Mutating a minibinder against a bacterial acyl-CoA thioesterase

The starting design is a 71-residue minibinder that lays two helices across its target, a bacterial acyl-CoA thioesterase.

Starting design: GEEGEEEEIRIKLRLAFNLFEQLNYLIRIYEKNKGKYSEEEREEVREIFEDMYRFIEKLFREAIELLRRRQ

Target sequence: MVRHAIQVRVRYVDTDQMGVAHHARYFEWFEMGRTELIRSLGLPYKRLEESGYHLPVVEASAQYRSPARYDDLLTVEAAVDGKVGARLRISYAVRRGEELLATGYTVHAFLDRQGRPVRPPKAFLEVLWSKEGREPGHEVEVSETRGGGGRRRE

Structure prediction before any mutation:
Amino acid sequence: MVRHAIQVRVRYVDTDQMGVAHHARYFEWFEMGRTELIRSLGLPYKRLEESGYHLPVVEASAQYRSPARYDDLLTVEAAVDGKVGARLRISYAVRRGEELLATGYTVHAFLDRQGRPVRPPKAFLEVLWSKEGREPGHEVEVSETRGGGGRRRE
Amino acid sequence: GEEGEEEEIRIKLRLAFNLFEQLNYLIRIYEKNKGKYSEEEREEVREIFEDMYRFIEKLFREAIELLRRRQ
């Protein structure tokens, strides 16, 4: 499973008067974790970002279990969740030590610079496959041809 | 708490407005270029825009629900 973890220190500005982090800061921490996850996948994905791909968020959610507090050192883990096709789903977990404080996910679509719907590039999928030892049968031929993308409605 | 809920509302609204601006920008780009796309590609972009709109709507709905709780 492709995943990456970062550490985030809860700052005073992240918290209310009681030192409890605002729930909304978790989405910023998710974005930070996602950015580092994508960076960890290496050069092929970074080159596509430089070419102007758009990855709009089409869905996001979070569940908050226990509060984060000022000066906590959090581990924010982001992971590619499930099959990768016309959509990229990323799941998140926020922990203090071993305690799970929150979970969440985001779902992204893929558009190129001209607004054309595209699929994750094969180079990107190959990096995911090489890191996971993923079987070939799990949406590996994401867009067998240009028409294949429309058949995936998950 | 109380300050957390107010900040939650503000951030949801900010995210919703940012996504709306992004959607509007993407629609302009798409409209400029759609003549170059297949019918299937145009339909797929519409689905993406509809998904973005539903997420934007969800954010506004959640913000309104939080406001009602505070009244």

Early in the binder's first helix, Glu7, Glu8 and Ile11 meet the target's His22, Ala24 and Arg25. Farther along, binder Leu26 rests against target His54, Pro56 and Leu111, and the region around the turn between the helices covers the target loop from Gln114 to Pro117. The second helix runs back along the target strand containing Val58 and Ala60.

All structures and binding effects here are computed, and none is measured. Each mutant is made from the best design so far, called the parent, and compared with it.

1. G4D puts an acidic side chain on the first helix, where binder Gly4 only grazes target His22. Where is the mutant predicted to land relative to the parent? Result: On par, so the parent stays. Asp4 hydrogen-bonds to the backbone of target Gln17 but also lies against the negatively charged target Asp16. The new bond and the repulsion may cancel.

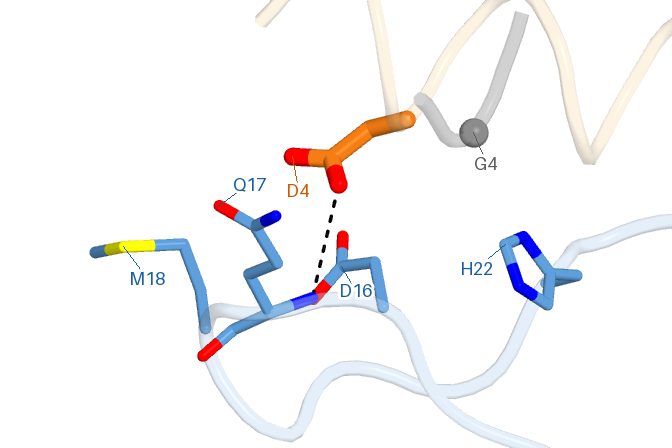
G4D, with the old side chain in gray, the new one in orange, and target Asp16, Gln17, Met18 and His22 in blue. These views use one predicted model apiece and draw its polar contacts as dashes; the text counts only contacts that most of the models share.

2. L19M and K36R alter two first-helix residues at the margin of the interface: Leu19 brushes target Val57, and Lys36 brushes target Arg116. Does the pair weaken predicted binding? Result: No, binding looks unaffected, and neither mutation is kept. Met19 settles against Val57, while Arg36 finds no lasting partner. Both swaps preserve the general character of the side chain, which may be why little changes.

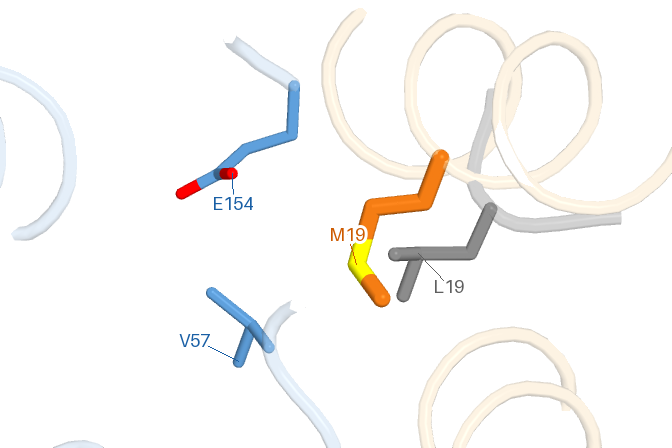
L19M, shown with target Val57 and Glu154.

3. I29L changes a first-helix residue that leans on target Gln114, and L59F enlarges a second-helix leucine that has no stable contact with the target. What happens to predicted binding when the binder carries both? Result: It probably improves, and this mutant becomes the parent. Leu29 touches target Gly115 as well as Gln114, and Phe59 reaches target Phe27. Elsewhere, hydrogen bonds appear from binder Glu8 to target His22 and from binder Tyr37 to the backbone of target Arg116. Pairing aromatic rings is a plausible way to bury more nonpolar surface, but neither mutation is tested alone.

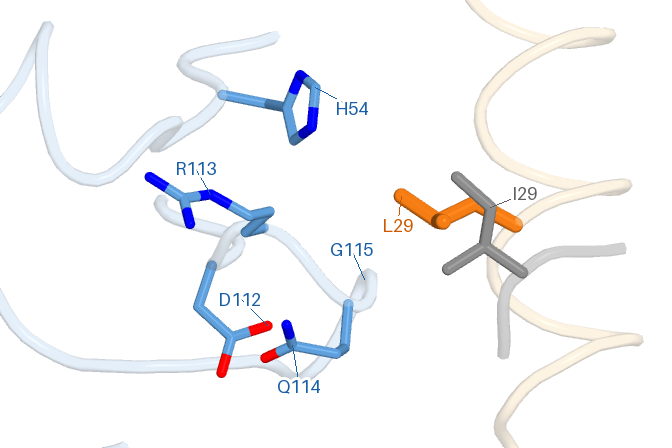
I29L, shown with target His54 and Asp112 through Gly115.

4. Binder Ile11 nestles among target His22, Ala24 and Arg25, while binder Asn33 touches target Gln114 and hydrogen-bonds to its backbone. Are I11R and N33S together expected to help or harm binding? Result: They harm it in the prediction and are dropped. Arg11 bonds to the backbone of target Val13 but brings positive charge close to Arg25, whose salt bridge with binder Glu7 disappears. The shorter Ser33 loses the bond to Gln114. Either change could account for the decline.

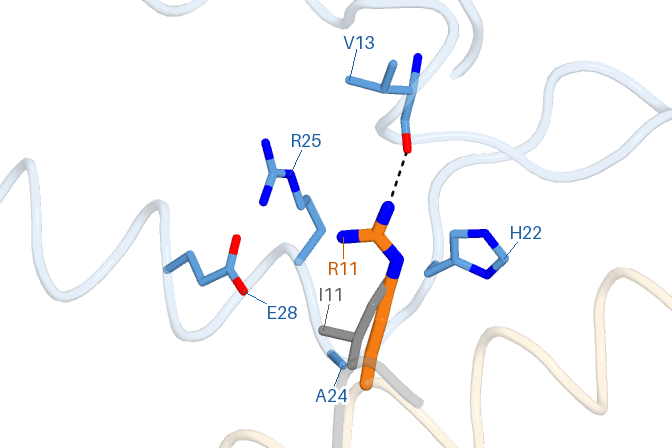
I11R among target Val13, His22, Ala24, Arg25 and Glu28.

5. F55N replaces a second-helix ring, which lies over target Val57, Glu59 and Ala60, with a small polar amide. Could it boost affinity? Result: Yes, predicted binding rises, and F55N is carried forward. Asn55 contacts target Val58 and Glu59 and hydrogen-bonds to the backbone of Ala60. Binder Leu15 now reaches target Phe27, and binder Phe59 reaches Ala60. An amide can satisfy a strand's exposed backbone groups as a phenyl ring cannot, and its smaller size may let nearby side chains settle closer.

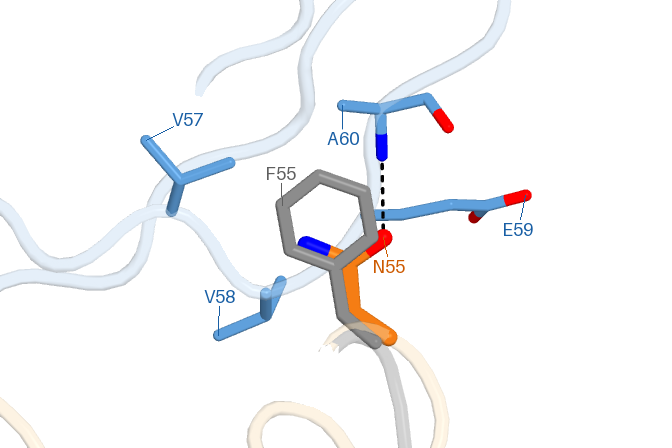
F55N beside target Val57, Val58, Glu59 and Ala60.

6. E8D shortens binder Glu8, which hydrogen-bonds to target His22 and to the backbone of target His23 and Ala24. Is the predicted outcome better, worse or a tie? Result: Worse, so Glu8 stays. Asp8 keeps only the bond to Ala24, and binder Arg14 loses its salt bridge with target Glu28. His23 and Ala24 begin a target helix, where free backbone NH groups welcome a carboxylate. Aspartate has the same charge but apparently lacks the reach to engage the whole site.

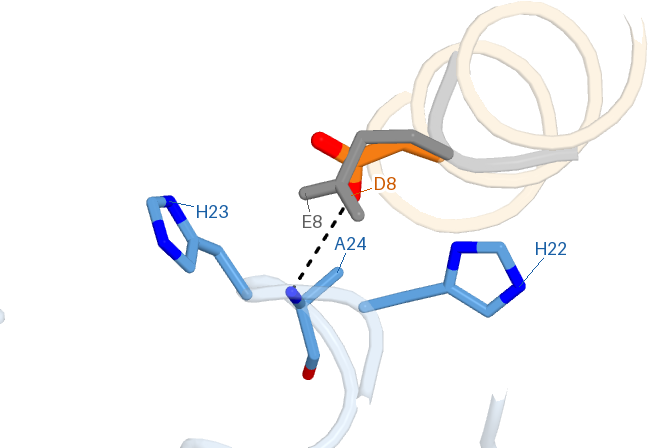
E8D beside target His22, His23 and Ala24.

7. Y25S removes a first-helix ring that rests on target His54. Where does this mutant fall against the parent in predicted binding? Result: Level with it, and the parent is retained. Ser25 makes no persistent contact with the target. The ring's contact therefore seems dispensable, perhaps because binder Leu26 also covers His54.

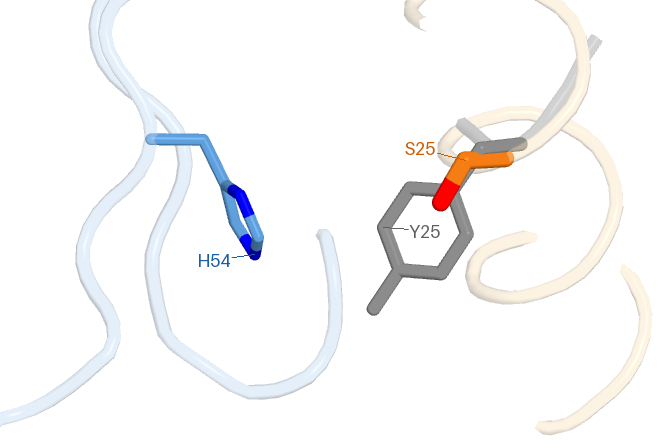
Y25S, shown with target His54.

8. Binder Glu3 hydrogen-bonds to target Gln17, and binder Arg14 forms a salt bridge with target Glu28 while sitting near the like-charged target Arg25. Do E3K and R14K weaken predicted binding? Result: No, it looks unchanged, and the parent stands. Lys3 only skims Gln17, and Lys14 has no regular contact. Giving up an attraction and a repulsion together may leave position 14 roughly even, and the bond from position 3 does not appear essential.

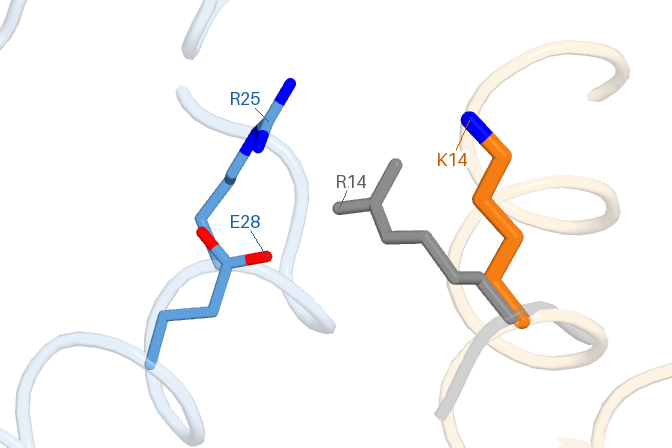
R14K, shown with target Arg25 and Glu28.

9. E8H puts an imidazole ring in place of the binder carboxylate that bonds to target His22 and the backbone of His23 and Ala24. What happens to modelled binding? Result: It probably deteriorates, and the mutation is discarded. His8 preserves the backbone bonds but loses His22, and the bridge from binder Arg14 to target Glu28 again disappears. Both replacements of Glu8 give up His22, suggesting that this site favors glutamate's combination of length and charge.

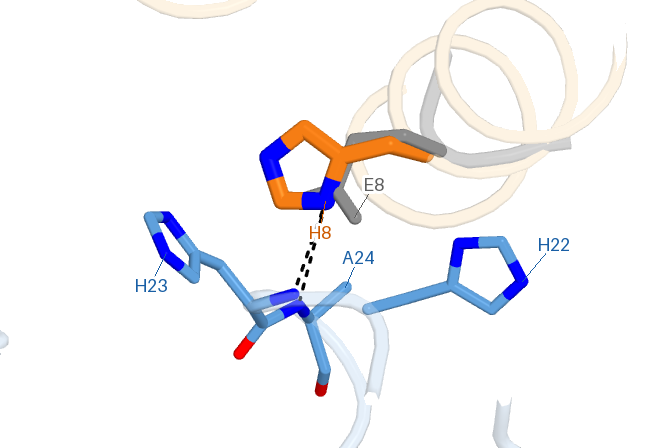
E8H beside target His22, His23 and Ala24.

10. K36D reverses a charge at the end of the first helix, where the backbone of Lys36 bonds to target Arg116. Y37F removes the hydroxyl from the adjoining loop tyrosine, which lies against Arg116 and hydrogen-bonds to the target backbone at Gln114 and Arg116. Does the pair help or harm predicted binding? Result: It helps, and both mutations join the parent. Asp36 keeps the backbone bond, while Phe37 gives up the tyrosine's bonds and sits against target Gly115 and Arg116. The ring may fit better without its hydroxyl, or an acid may suit the vicinity of Arg116; the two effects cannot be separated.

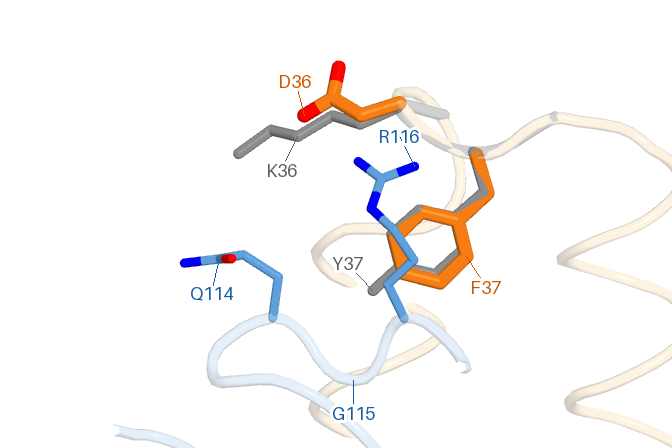
Y37F and K36D beside target Gln114, Gly115 and Arg116.

11. F37L replaces the binder ring covering target Gly115 and Arg116, and V45I enlarges a second-helix valine that touches target Pro117. Could they strengthen binding? Result: No, they are predicted to reduce it, and neither is kept. Leu37 retains Arg116 but loses Gly115, and Ile45, although larger, makes only glancing contact with Gly115 and Pro117. A looser fit against this target loop is the likely cause, with either mutation or both responsible.

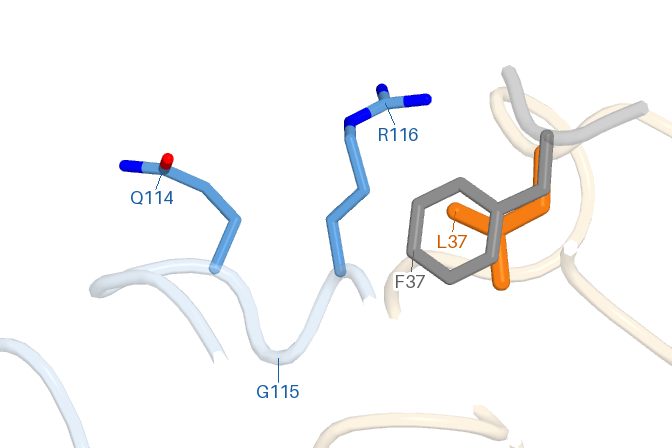
F37L beside target Gln114, Gly115 and Arg116.

12. K12Y places an aromatic ring on the first helix, where Lys12 scarcely reaches target Ala24. Should its predicted binding be tagged better, worse or a tie? Result: Better, making this the new parent. Binder Tyr12 rests on Ala24. Its neighbors shift too: binder Glu8 trades close contact with target His23 for Ala24, binder Ile11 gains target Glu28, and binder Glu7 and Ile11 lose target His22. The ring probably covers the small nonpolar alanine better than a flexible lysine does, though the rearrangement may also contribute.

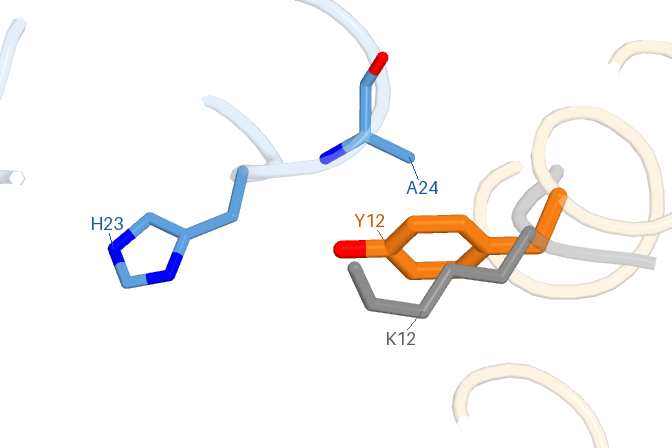
K12Y beside target His23 and Ala24.

13. Q22E turns a first-helix amide lying against target Pro56 into an acid. Where does the mutant's computed binding land? Result: On par with the parent, which keeps Gln22. Binder Glu22 touches Pro56 just as the glutamine does. The two side chains have nearly the same shape, which seems to matter more here than charge.

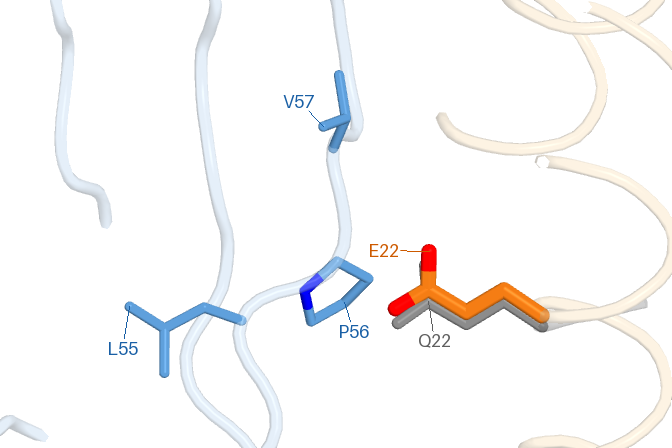
Q22E beside target Leu55, Pro56 and Val57.

14. G4D is now made in a parent whose Gly4 backbone hydrogen-bonds to target His22. Does it weaken predicted binding in this setting? Result: No, binding looks unaffected, and Gly4 remains. Asp4 lies against target Asp16 and Gln17 and exchanges the His22 bond for one to the Gln17 backbone. Binder Asn55 gains contact with target Val58, while binder Ile11 loses target Glu28. These trades appear to balance.

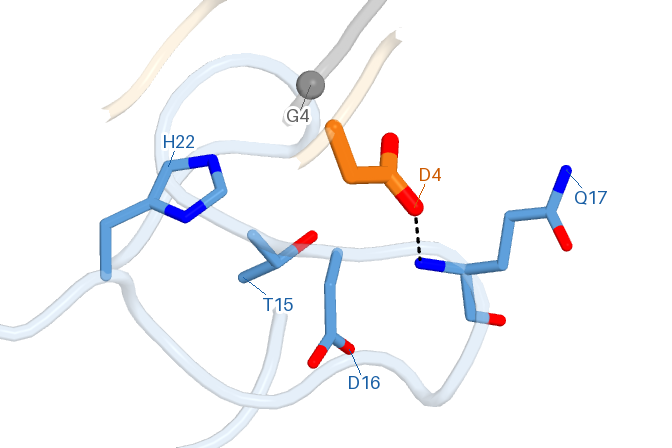
G4D, shown with target Thr15, Asp16, Gln17 and His22.

15. G4D and Q22E together add acids where binder Gly4 bonds to target His22 and binder Gln22 touches target Pro56. What happens to predicted binding with both? Result: It probably stays level, and the parent is unchanged. Each new side chain repeats the contacts it makes alone in this parent, and the backbone of binder Gly1 adds a bond to target Gln17. Two individually neutral mutations show no sign of cooperating.

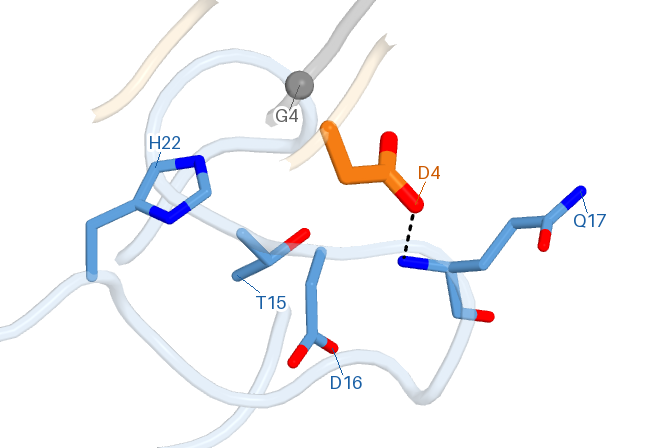
G4D in the double mutant, shown with target Thr15, Asp16, Gln17 and His22.

16. R14K alters the binder arginine that pairs with target Glu28 near target Arg25. E41K reverses the charge of a second-helix residue that touches target Pro117 and forms a salt bridge with target Arg116. Do they help or harm modelled binding? Result: Neither, really, so they are left behind. Lys14 hardly reaches Glu28. Lys41 loses the bridge but stays against Arg116 and Pro117 and bonds to the Pro117 backbone, while binder Ile48 also gains Pro117. The new contacts may compensate, or the bridges may be worth little, as is common on surfaces exposed to water.

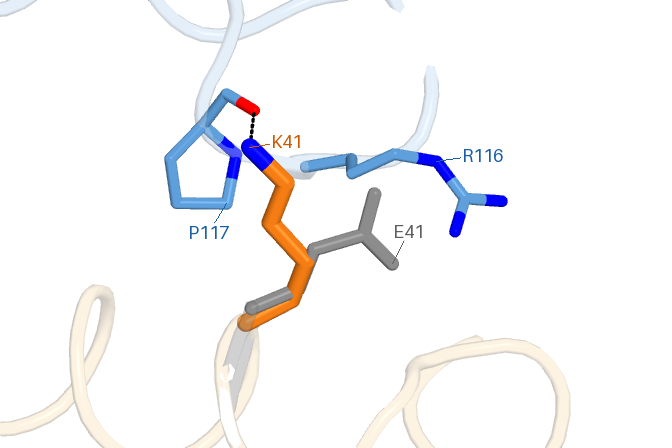
E41K beside target Arg116 and Pro117.

17. G1S adds a small polar side chain at the binder's N-terminus, where Gly1 has only faint contact with target Tyr12, Asp16 and Gln17. Could it boost affinity? Result: No, predicted binding stays level, and the mutation is not adopted. Ser1 rests against Gln17, and a distant salt bridge forms between binder Glu44 and target Arg119. The contacts do not explain why these additions bring no gain.

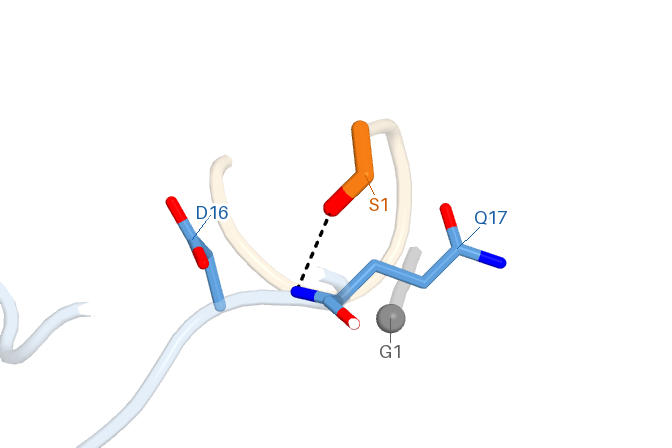
G1S near target Asp16 and Gln17, with the old binder laid onto the new pose.

The best design overall is mutant 12, which carries K12Y, I29L, K36D, Y37F, F55N and L59F. It is predicted to bind far better than the starting design, and its interface is modelled with confidence.

Final design: GEEGEEEEIRIYLRLAFNLFEQLNYLIRLYEKNKGDFSEEEREEVREIFEDMYRNIEKFFREAIELLRRRQ

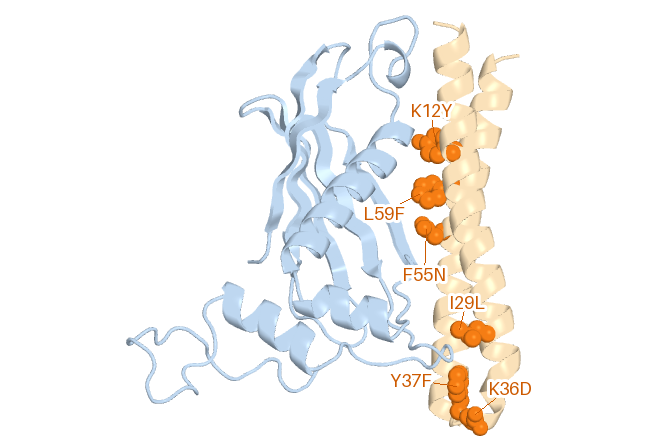
The whole final complex, with the target in pale blue, the binder in pale orange and the side chains that differ from the start as orange spheres.

Around target His22 to Arg25, the predictions favor glutamate at binder position 8, long enough to bond with both His22 and the start of the target helix. They also favor tyrosine at binder position 12 over target Ala24, with nonpolar Ile11 alongside. Along the target strand, they prefer a small amide at binder position 55 that can bond to the Ala60 backbone.

Other preferences rest on paired mutations: phenylalanine at binder position 59 against target Phe27, and binder Leu29, Asp36 and Phe37 along the target loop from Gln114 to Arg116. Binder Leu26, Ile48 and Met52 supply nonpolar contacts, and binder Glu7 and Asp51 pair with target Arg25 and Arg87, but these positions are never varied.

The predictions argue against aspartate or histidine at binder position 8 and against restoring the ring at 55. They also disfavor arginine at 11 combined with serine at 33, and leucine at 37 combined with isoleucine at 45. Binder positions 1, 3, 4, 14, 19, 22, 25 and 41 tolerate the mutations tried. Overall, the predictions favor close fit and well-placed bonds to the target's backbone over extra polar contacts at the edge of the interface.